# Editing a minibinder against a Microbacteriaceae glutaminase

The starting design is a 79-residue minibinder with two helices joined by a loop, and its target is a glutaminase from Microbacteriaceae. The structures and binding effects described here, however plausible, are computed predictions and not measurements.

Target sequence: MEDAVRRAQTLLDHAAARLRAAGVRDEALGEYVEPRAVLGIRREPTIRSLGRVWRVGALLLGSSSETAGGVWATGQITRVTDPGRQQFVSVSAEVRRAYRAAAAKGHFAAGDTVNHGAVPIPLDDSLVGADGVLAVVDGEPVVRWSPTSGTAVPLEDYLRDRVALLVDPPIGATD

Starting design: SRARLRELKKELNFTEFMLEERERMLRLLEEGDVDNPEVSPFAHNPERGIRKLREYIEFARKKIERLRREVAEEERRLR

Predicted structure:
């Protein structure tokens, strides 16, 4: 069991190293800060920067000094946009608009992608028999990529697939 | 063996899931829905994302065809 947690850490470290070596673009990690009424005056939500991550499917991997070695379960994603761009109308349009407004109040570059609502995953023996996205089951590290199916796949296979998707050579680059 | 059949079916199921996910991503990019969480890695360059996804989809389809043949052959051996 302890060995499976060490294997998980090693697999995640190797994935991060591959992403860094390939120059894969990272994204912002942030915390959505909900308003508190102050003297009856509502304050607007914002998103506070926590550093940078790579989004590897259901997992976020730390890519900056603030996030190095960290792993999160993926949460919400909001793009930092200029006014009047990226209009998508749906039943969730008001929520997406609120997240965009909160991201705009943060200190993010225009065009950045902000991951928020992400849940940190401790890389310790609590993974054994865990119910979350990352767990150790029968001595093997696994990812539960779908909450509805309950399907768990080996972490190694999941990372190989997701990292390969991300590290494809840039257009016009040499081999 | 029945162990081999189980392994083949598990790999087939995972590959079919990955194909479906990539096909969904491709549709979202082609529709211009770059704020959708599923396509965030490609939001900066959707055209590149479309080409990359098409390459992976072609690879996954070939792998699924191979795995389906292997599953069928193993099932015949076990009858």

The binder's first helix lies against target Trp145, Val153 and the helical stretch from Asp157 to Leu165. Its loop reaches target Arg25, Glu27, Ile77, Arg79 and Leu166, while its second helix meets target Ala164 and Leu165. Each design is compared with the parent sequence, the best found up to that point.

## S40K

S40K causes a large predicted loss. In the binder's loop, Ser40 hydrogen-bonds to target Glu27 and touches Ile77, whereas the lysine design cannot be placed reliably on the target. Although lysine could in principle pair with glutamate, it may be too long for this site. Ser40 stays.

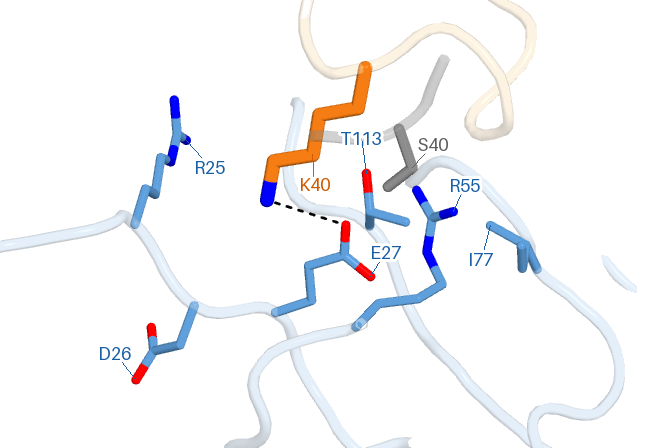
S40K near target Glu27, Arg55 and Ile77, with the old side chain in gray, the new one in orange and target residues in blue. Only one of the repeated predictions is pictured each time, with dashes for its possible hydrogen bonds; the text goes by what most predictions agree on, which may be fewer bonds.

## F42M

With F42M, predicted binding is reduced. The loop residue Phe42 rests against target Leu165, and the methionine design has no well-defined binding mode. A flexible chain may cover the leucine less effectively than a rigid ring. The edit is dropped.

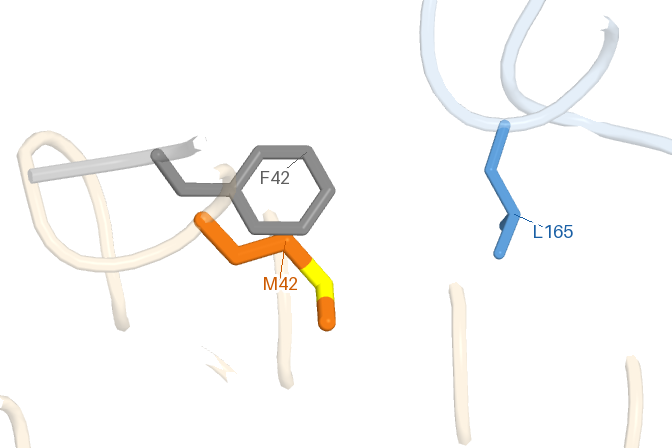
F42M beside target Leu165.

## F17W + Y56E

F17W + Y56E leaves predicted binding essentially unchanged. On the first helix, Phe17 touches target Trp145, and the larger tryptophan also reaches Val153, Tyr158, Asp161 and Arg162. On the second, Glu56 gives up the tyrosine's contacts with target Ala164 and Leu165. The binder shifts, and its Asp35 pairs with target Arg79. Gains and losses may cancel, and neither edit is kept.

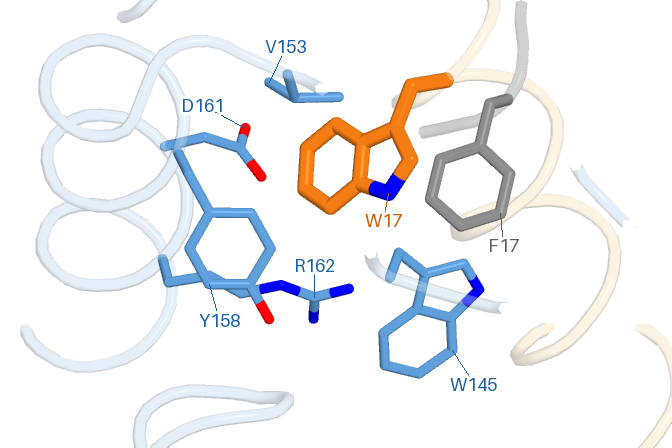
F17W among target Trp145, Val153, Tyr158, Asp161 and Arg162.

## N13A + S40N

N13A + S40N gives a predicted loss. Asn13, on the binder's first helix, has no lasting target contact, while Ser40 bonds to target Glu27. The new design's placement is uncertain. Replacing the serine again seems the likelier cause, though the edits are not separated. Both are discarded.

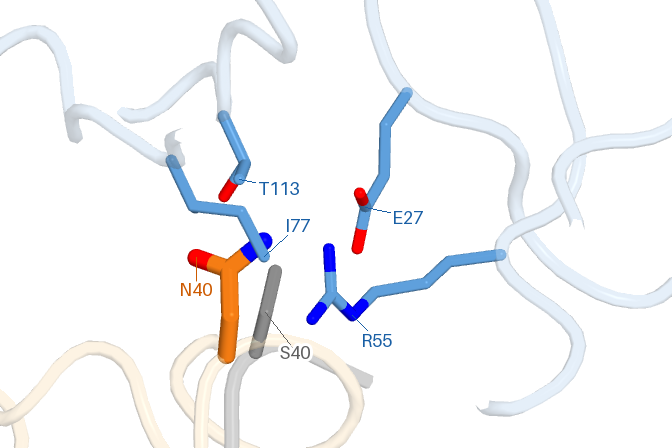
S40N, overlaid on the earlier design's pose, near target Glu27, Arg55 and Ile77.

## F42W

Predicted binding is about the same with F42W. Tryptophan preserves the loop's contact with target Leu165. Together with the methionine result, this suggests that an aromatic ring suits the position but extra size adds little. Phe42 remains.

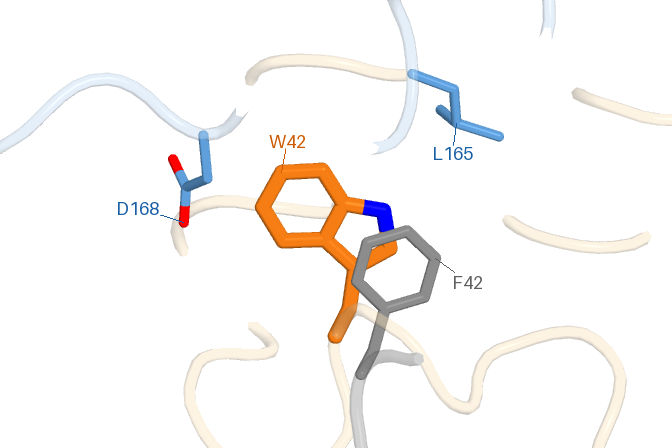
F42W with target Leu165 and Asp168.

## E21Y + H44Y

For E21Y + H44Y, predicted binding is sharply reduced. In the parent sequence, Glu21 on the first helix forms a salt bridge with target Arg162, and His44 in the loop lies against target Arg25. No reliable complex emerges with the tyrosines. Lost charge pairing or added bulk could be responsible, and neither edit is retained.

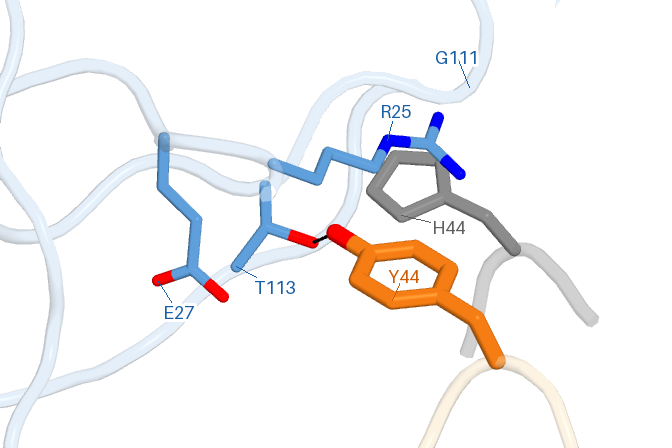
H44Y near target Arg25 and Glu27.

## D35E + Y56F

D35E + Y56F produces a predicted gain. The loop's Asp35 only grazes target Ile77, Arg79 and Arg100, and Glu35 just brushes Arg79. Phe56 lacks the tyrosine's hydrogen bond to the backbone of target Ala164 but sits against Ala164 and Leu165. A nonpolar ring may suit that surface, although the credit cannot be divided. This design becomes the parent sequence.

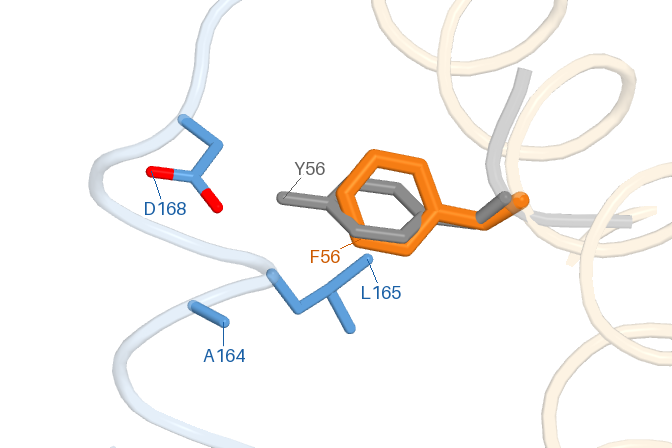
Y56F with target Ala164, Leu165 and Asp168.

## F14H

A large predicted loss follows F14H. Phe14, on the binder's first helix, nestles against target Val153, Tyr158 and Asp161, but the histidine design finds no dependable position. The smaller, more polar ring probably fails to replace that nonpolar packing. Phe14 stays.

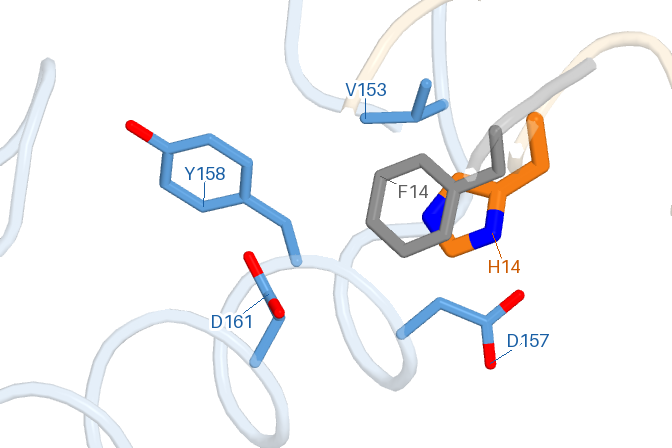
F14H among target Val153, Asp157, Tyr158 and Asp161.

## G49M

G49M improves predicted binding. Gly49, on the second helix, makes no lasting target contact, whereas methionine reaches target Leu165. As the binder shifts, its Pro41 meets target Arg55 and its Phe42 meets target Leu166. Binder Lys52 loses its hydrogen bond to the backbone of target Leu165, and binder Glu55 leaves target Ile171. Better coverage of the leucines plausibly outweighs these losses, and methionine also favors a helix more than glycine does. The edit is carried forward.

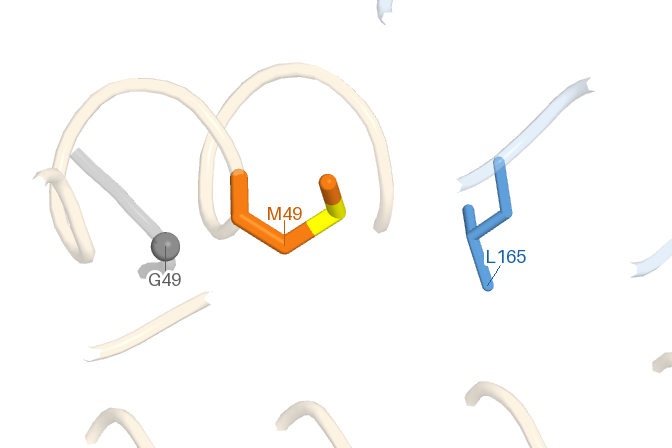
G49M beside target Leu165.

## F17W + M49F + K52I

Predicted binding is greatly reduced by F17W + M49F + K52I. In the parent sequence, Phe17 touches target Trp145, Val153 and Tyr158, Met49 covers target Leu165, and Lys52 forms a salt bridge with target Asp168. The new design has no convincing placement. Since Trp17 is tolerated in an earlier design, crowding at binder position 49 or the missing lysine charge seems more likely to matter. All three edits are dropped.

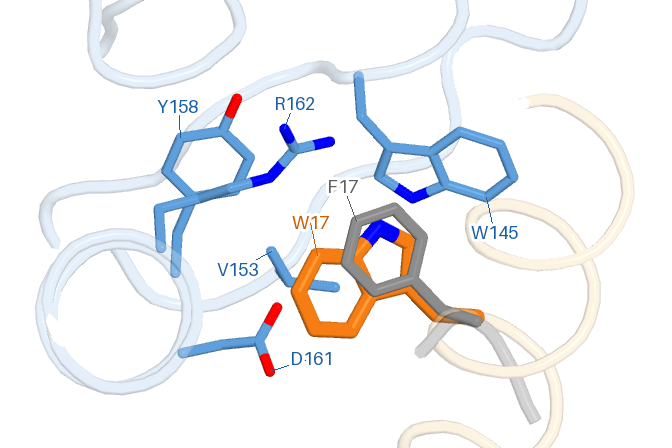
F17W near target Trp145, Val153, Tyr158, Asp161 and Arg162.

## M18Y + R22M + H44W

M18Y + R22M + H44W brings a large predicted loss. On the first helix, Met18 touches target Asp161 and Arg22 forms a salt bridge with it, while the loop's His44 hydrogen-bonds to target Arg25. The edited binder's position is unresolved. Two larger rings and a lost polar partner for the aspartate are all possible causes. The parent sequence stands.

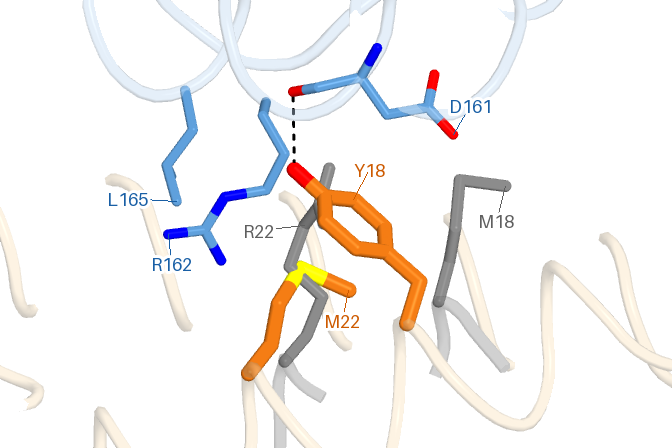
M18Y and R22M near target Asp161, Arg162 and Leu165.

## R48Q

R48Q makes no appreciable difference to predicted binding. On the second helix, the arginine's salt bridge with target Asp168 becomes a hydrogen bond from glutamine, so a neutral polar partner appears sufficient. Binder Glu21 gains contact with target Trp145, and binder His44 loses its bond to target Arg25. Arg48 is retained.

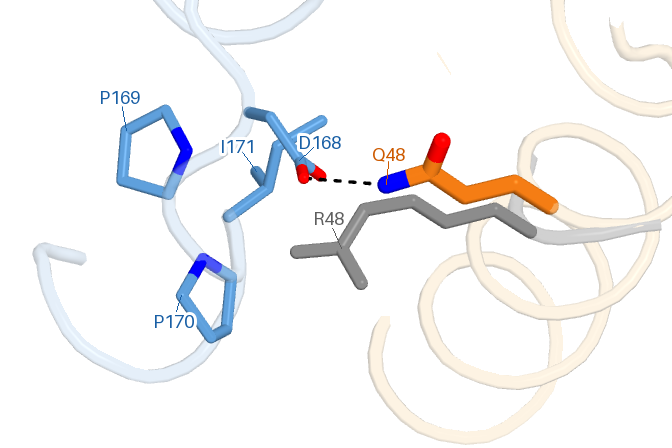
R48Q near target Asp168, Pro169, Pro170 and Ile171.

## E20P

With E20P, predicted binding is improved. Glu20 only skims target Trp145, and proline makes no lasting contact, so direct interactions do not explain the gain. Elsewhere, binder Phe17 reaches target Thr151, binder Glu21 meets target Trp145, and binder Pro37 forms a backbone hydrogen bond with target Arg55. Proline usually disturbs helices and may here adjust how the first helix sits. It joins the parent sequence.

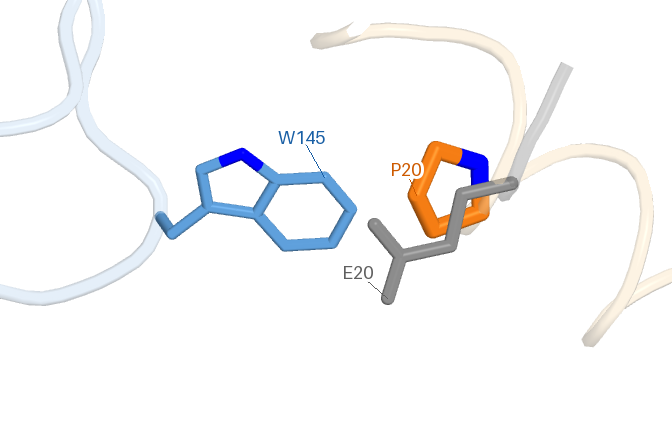
E20P near target Trp145.

## K10R + E21Q + F56W

K10R + E21Q + F56W yields a predicted gain. On the first helix, Lys10 hardly reaches target Asp157, whereas arginine forms a salt bridge with it and touches Pro154. Gln21 stays against target Trp145 and exchanges the salt bridge to Arg162 for a hydrogen bond. Trp56 loses the phenylalanine's contact with target Leu165 and only brushes Asp161.

Binder Asn13 also bonds to the backbone of target Ala152, while binder Met18 and Pro37 lose their links to target Asp161 and Arg55, respectively. The new arginine is a plausible contributor but is not tested alone. All three edits are kept.

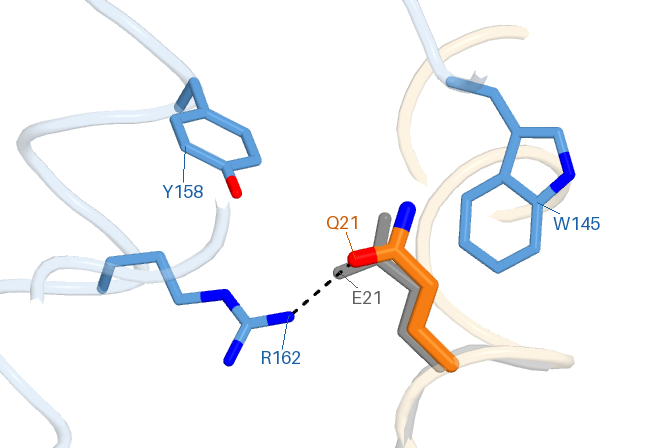
E21Q with target Trp145, Tyr158 and Arg162.

## P20A + R22Y

Predicted binding is effectively unchanged by P20A + R22Y. Neither residue at binder position 20 holds a target contact. Tyr22 replaces the arginine's salt bridge to target Asp161 with a hydrogen bond and close packing, but no longer touches Leu165. Among other changes, binder Trp56 meets target Ala164 and binder Arg10 loses its salt bridge to target Asp157. These exchanges may balance, and the pair is not adopted.

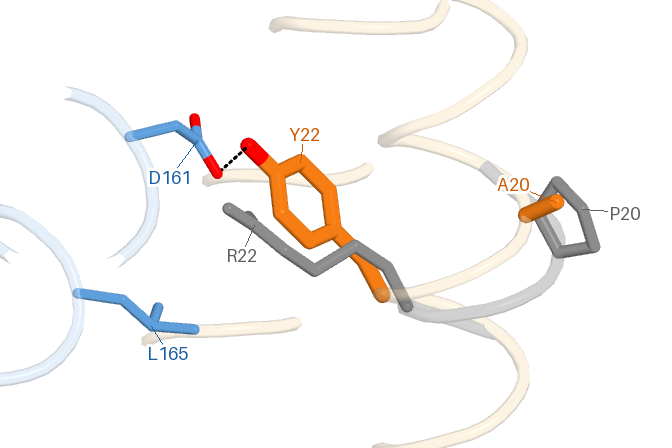
R22Y and P20A, with target Asp161 and Leu165.

## R22Y + M25E + A43Y

R22Y + M25E + A43Y improves predicted binding. Tyr22 again trades a salt bridge for a hydrogen bond to target Asp161. Further along the first helix, Met25 scarcely touches target Arg162, but glutamate forms a salt bridge with it. In the loop, Ala43 has no lasting contact, whereas tyrosine lies along target Arg25 and bonds to its backbone.

The binder shifts, so that its Asp33 pairs with target Arg96, and its Glu35 and Pro37 make backbone hydrogen bonds with target Arg79 and Arg55. Binder Asn13, Phe17 and Gln21 each lose an interaction. A better match to the target's arginines may underlie the gain, though no single edit can be credited. This design becomes the parent sequence.

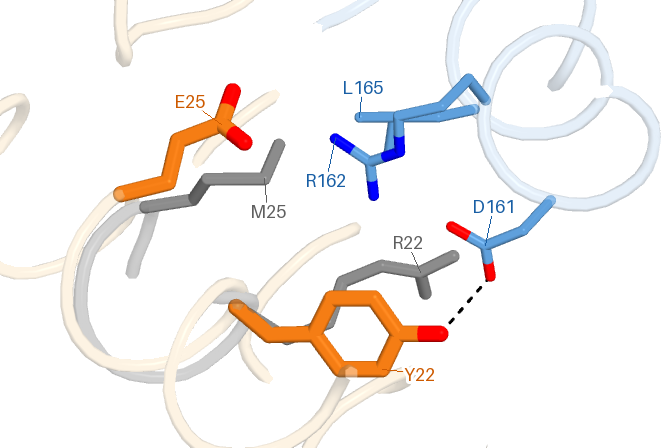
R22Y and M25E with target Asp161, Arg162 and Leu165.

## F14E

F14E results in a large predicted loss. Binder Phe14 contacts target Val153, Asp157, Tyr158 and Asp161. Glutamate keeps only the Asp157 contact and brings its negative charge close to Asp161. Binder Arg10 and Tyr22 also lose packing against target Pro154 and Asp161, respectively. As with histidine, loss of the nonpolar ring probably matters, here compounded by repulsion. The edit is dropped.

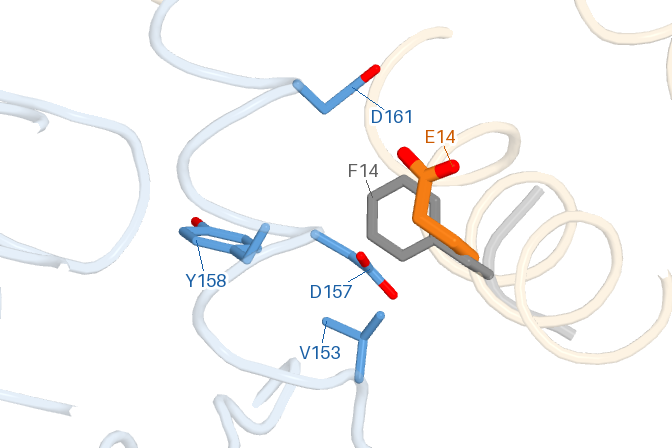
F14E among target Val153, Asp157, Tyr158 and Asp161.

## The resulting design

The best design overall is the one produced by R22Y + M25E + A43Y. Relative to the start, it carries K10R + E20P + E21Q + R22Y + M25E + D35E + A43Y + G49M + Y56W. Its predicted binding is greatly improved, and its interface is modelled with confidence.

Final sequence: SRARLRELKRELNFTEFMLPQYERELRLLEEGDVENPEVSPFYHNPERMIRKLREWIEFARKKIERLRREVAEEERRLR

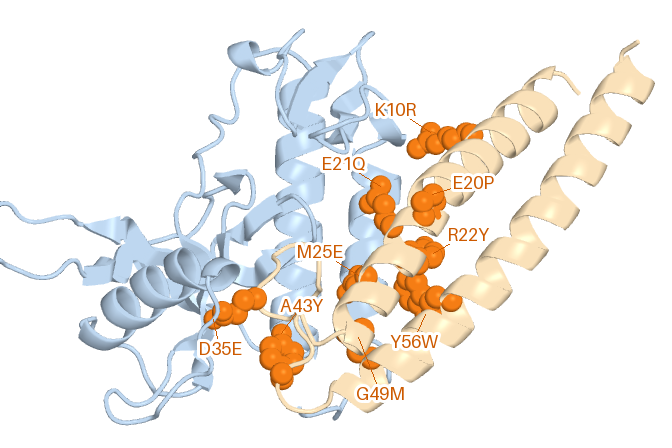
The final complex, with the target in pale blue, the binder in pale orange and side chains that differ from the start as orange spheres.

## What the predictions favor

The predictions favor nonpolar cover at two sites. Binder Phe14 and Phe17, supported by Met18, occupy the surface around target Val153 and Tyr158. Binder Met49 covers target Leu165, joined in the final model by Trp56, with Pro41 against target Leu166. An aromatic ring is preferred over methionine at binder position 42.

Around these sites, the favored side chains complement the target's charges. Binder Arg10 pairs with target Glu156 and Asp157, Tyr22 bonds to target Asp161, and Lys52 lies against target Asp168. Binder Glu25, Asp33 and Glu35 pair with target Arg162, Arg96 and Arg100, respectively, and binder Tyr43 lies along target Arg25. Most of these residues arrive in combinations, so their individual value is uncertain. Binder Pro20 appears to help indirectly.

The predictions argue most clearly against polar or acidic replacements for binder Phe14 and against lysine, and perhaps other larger residues, in place of Ser40. Larger rings at binder positions 44 and 49 also merit caution, although they appear only alongside other edits.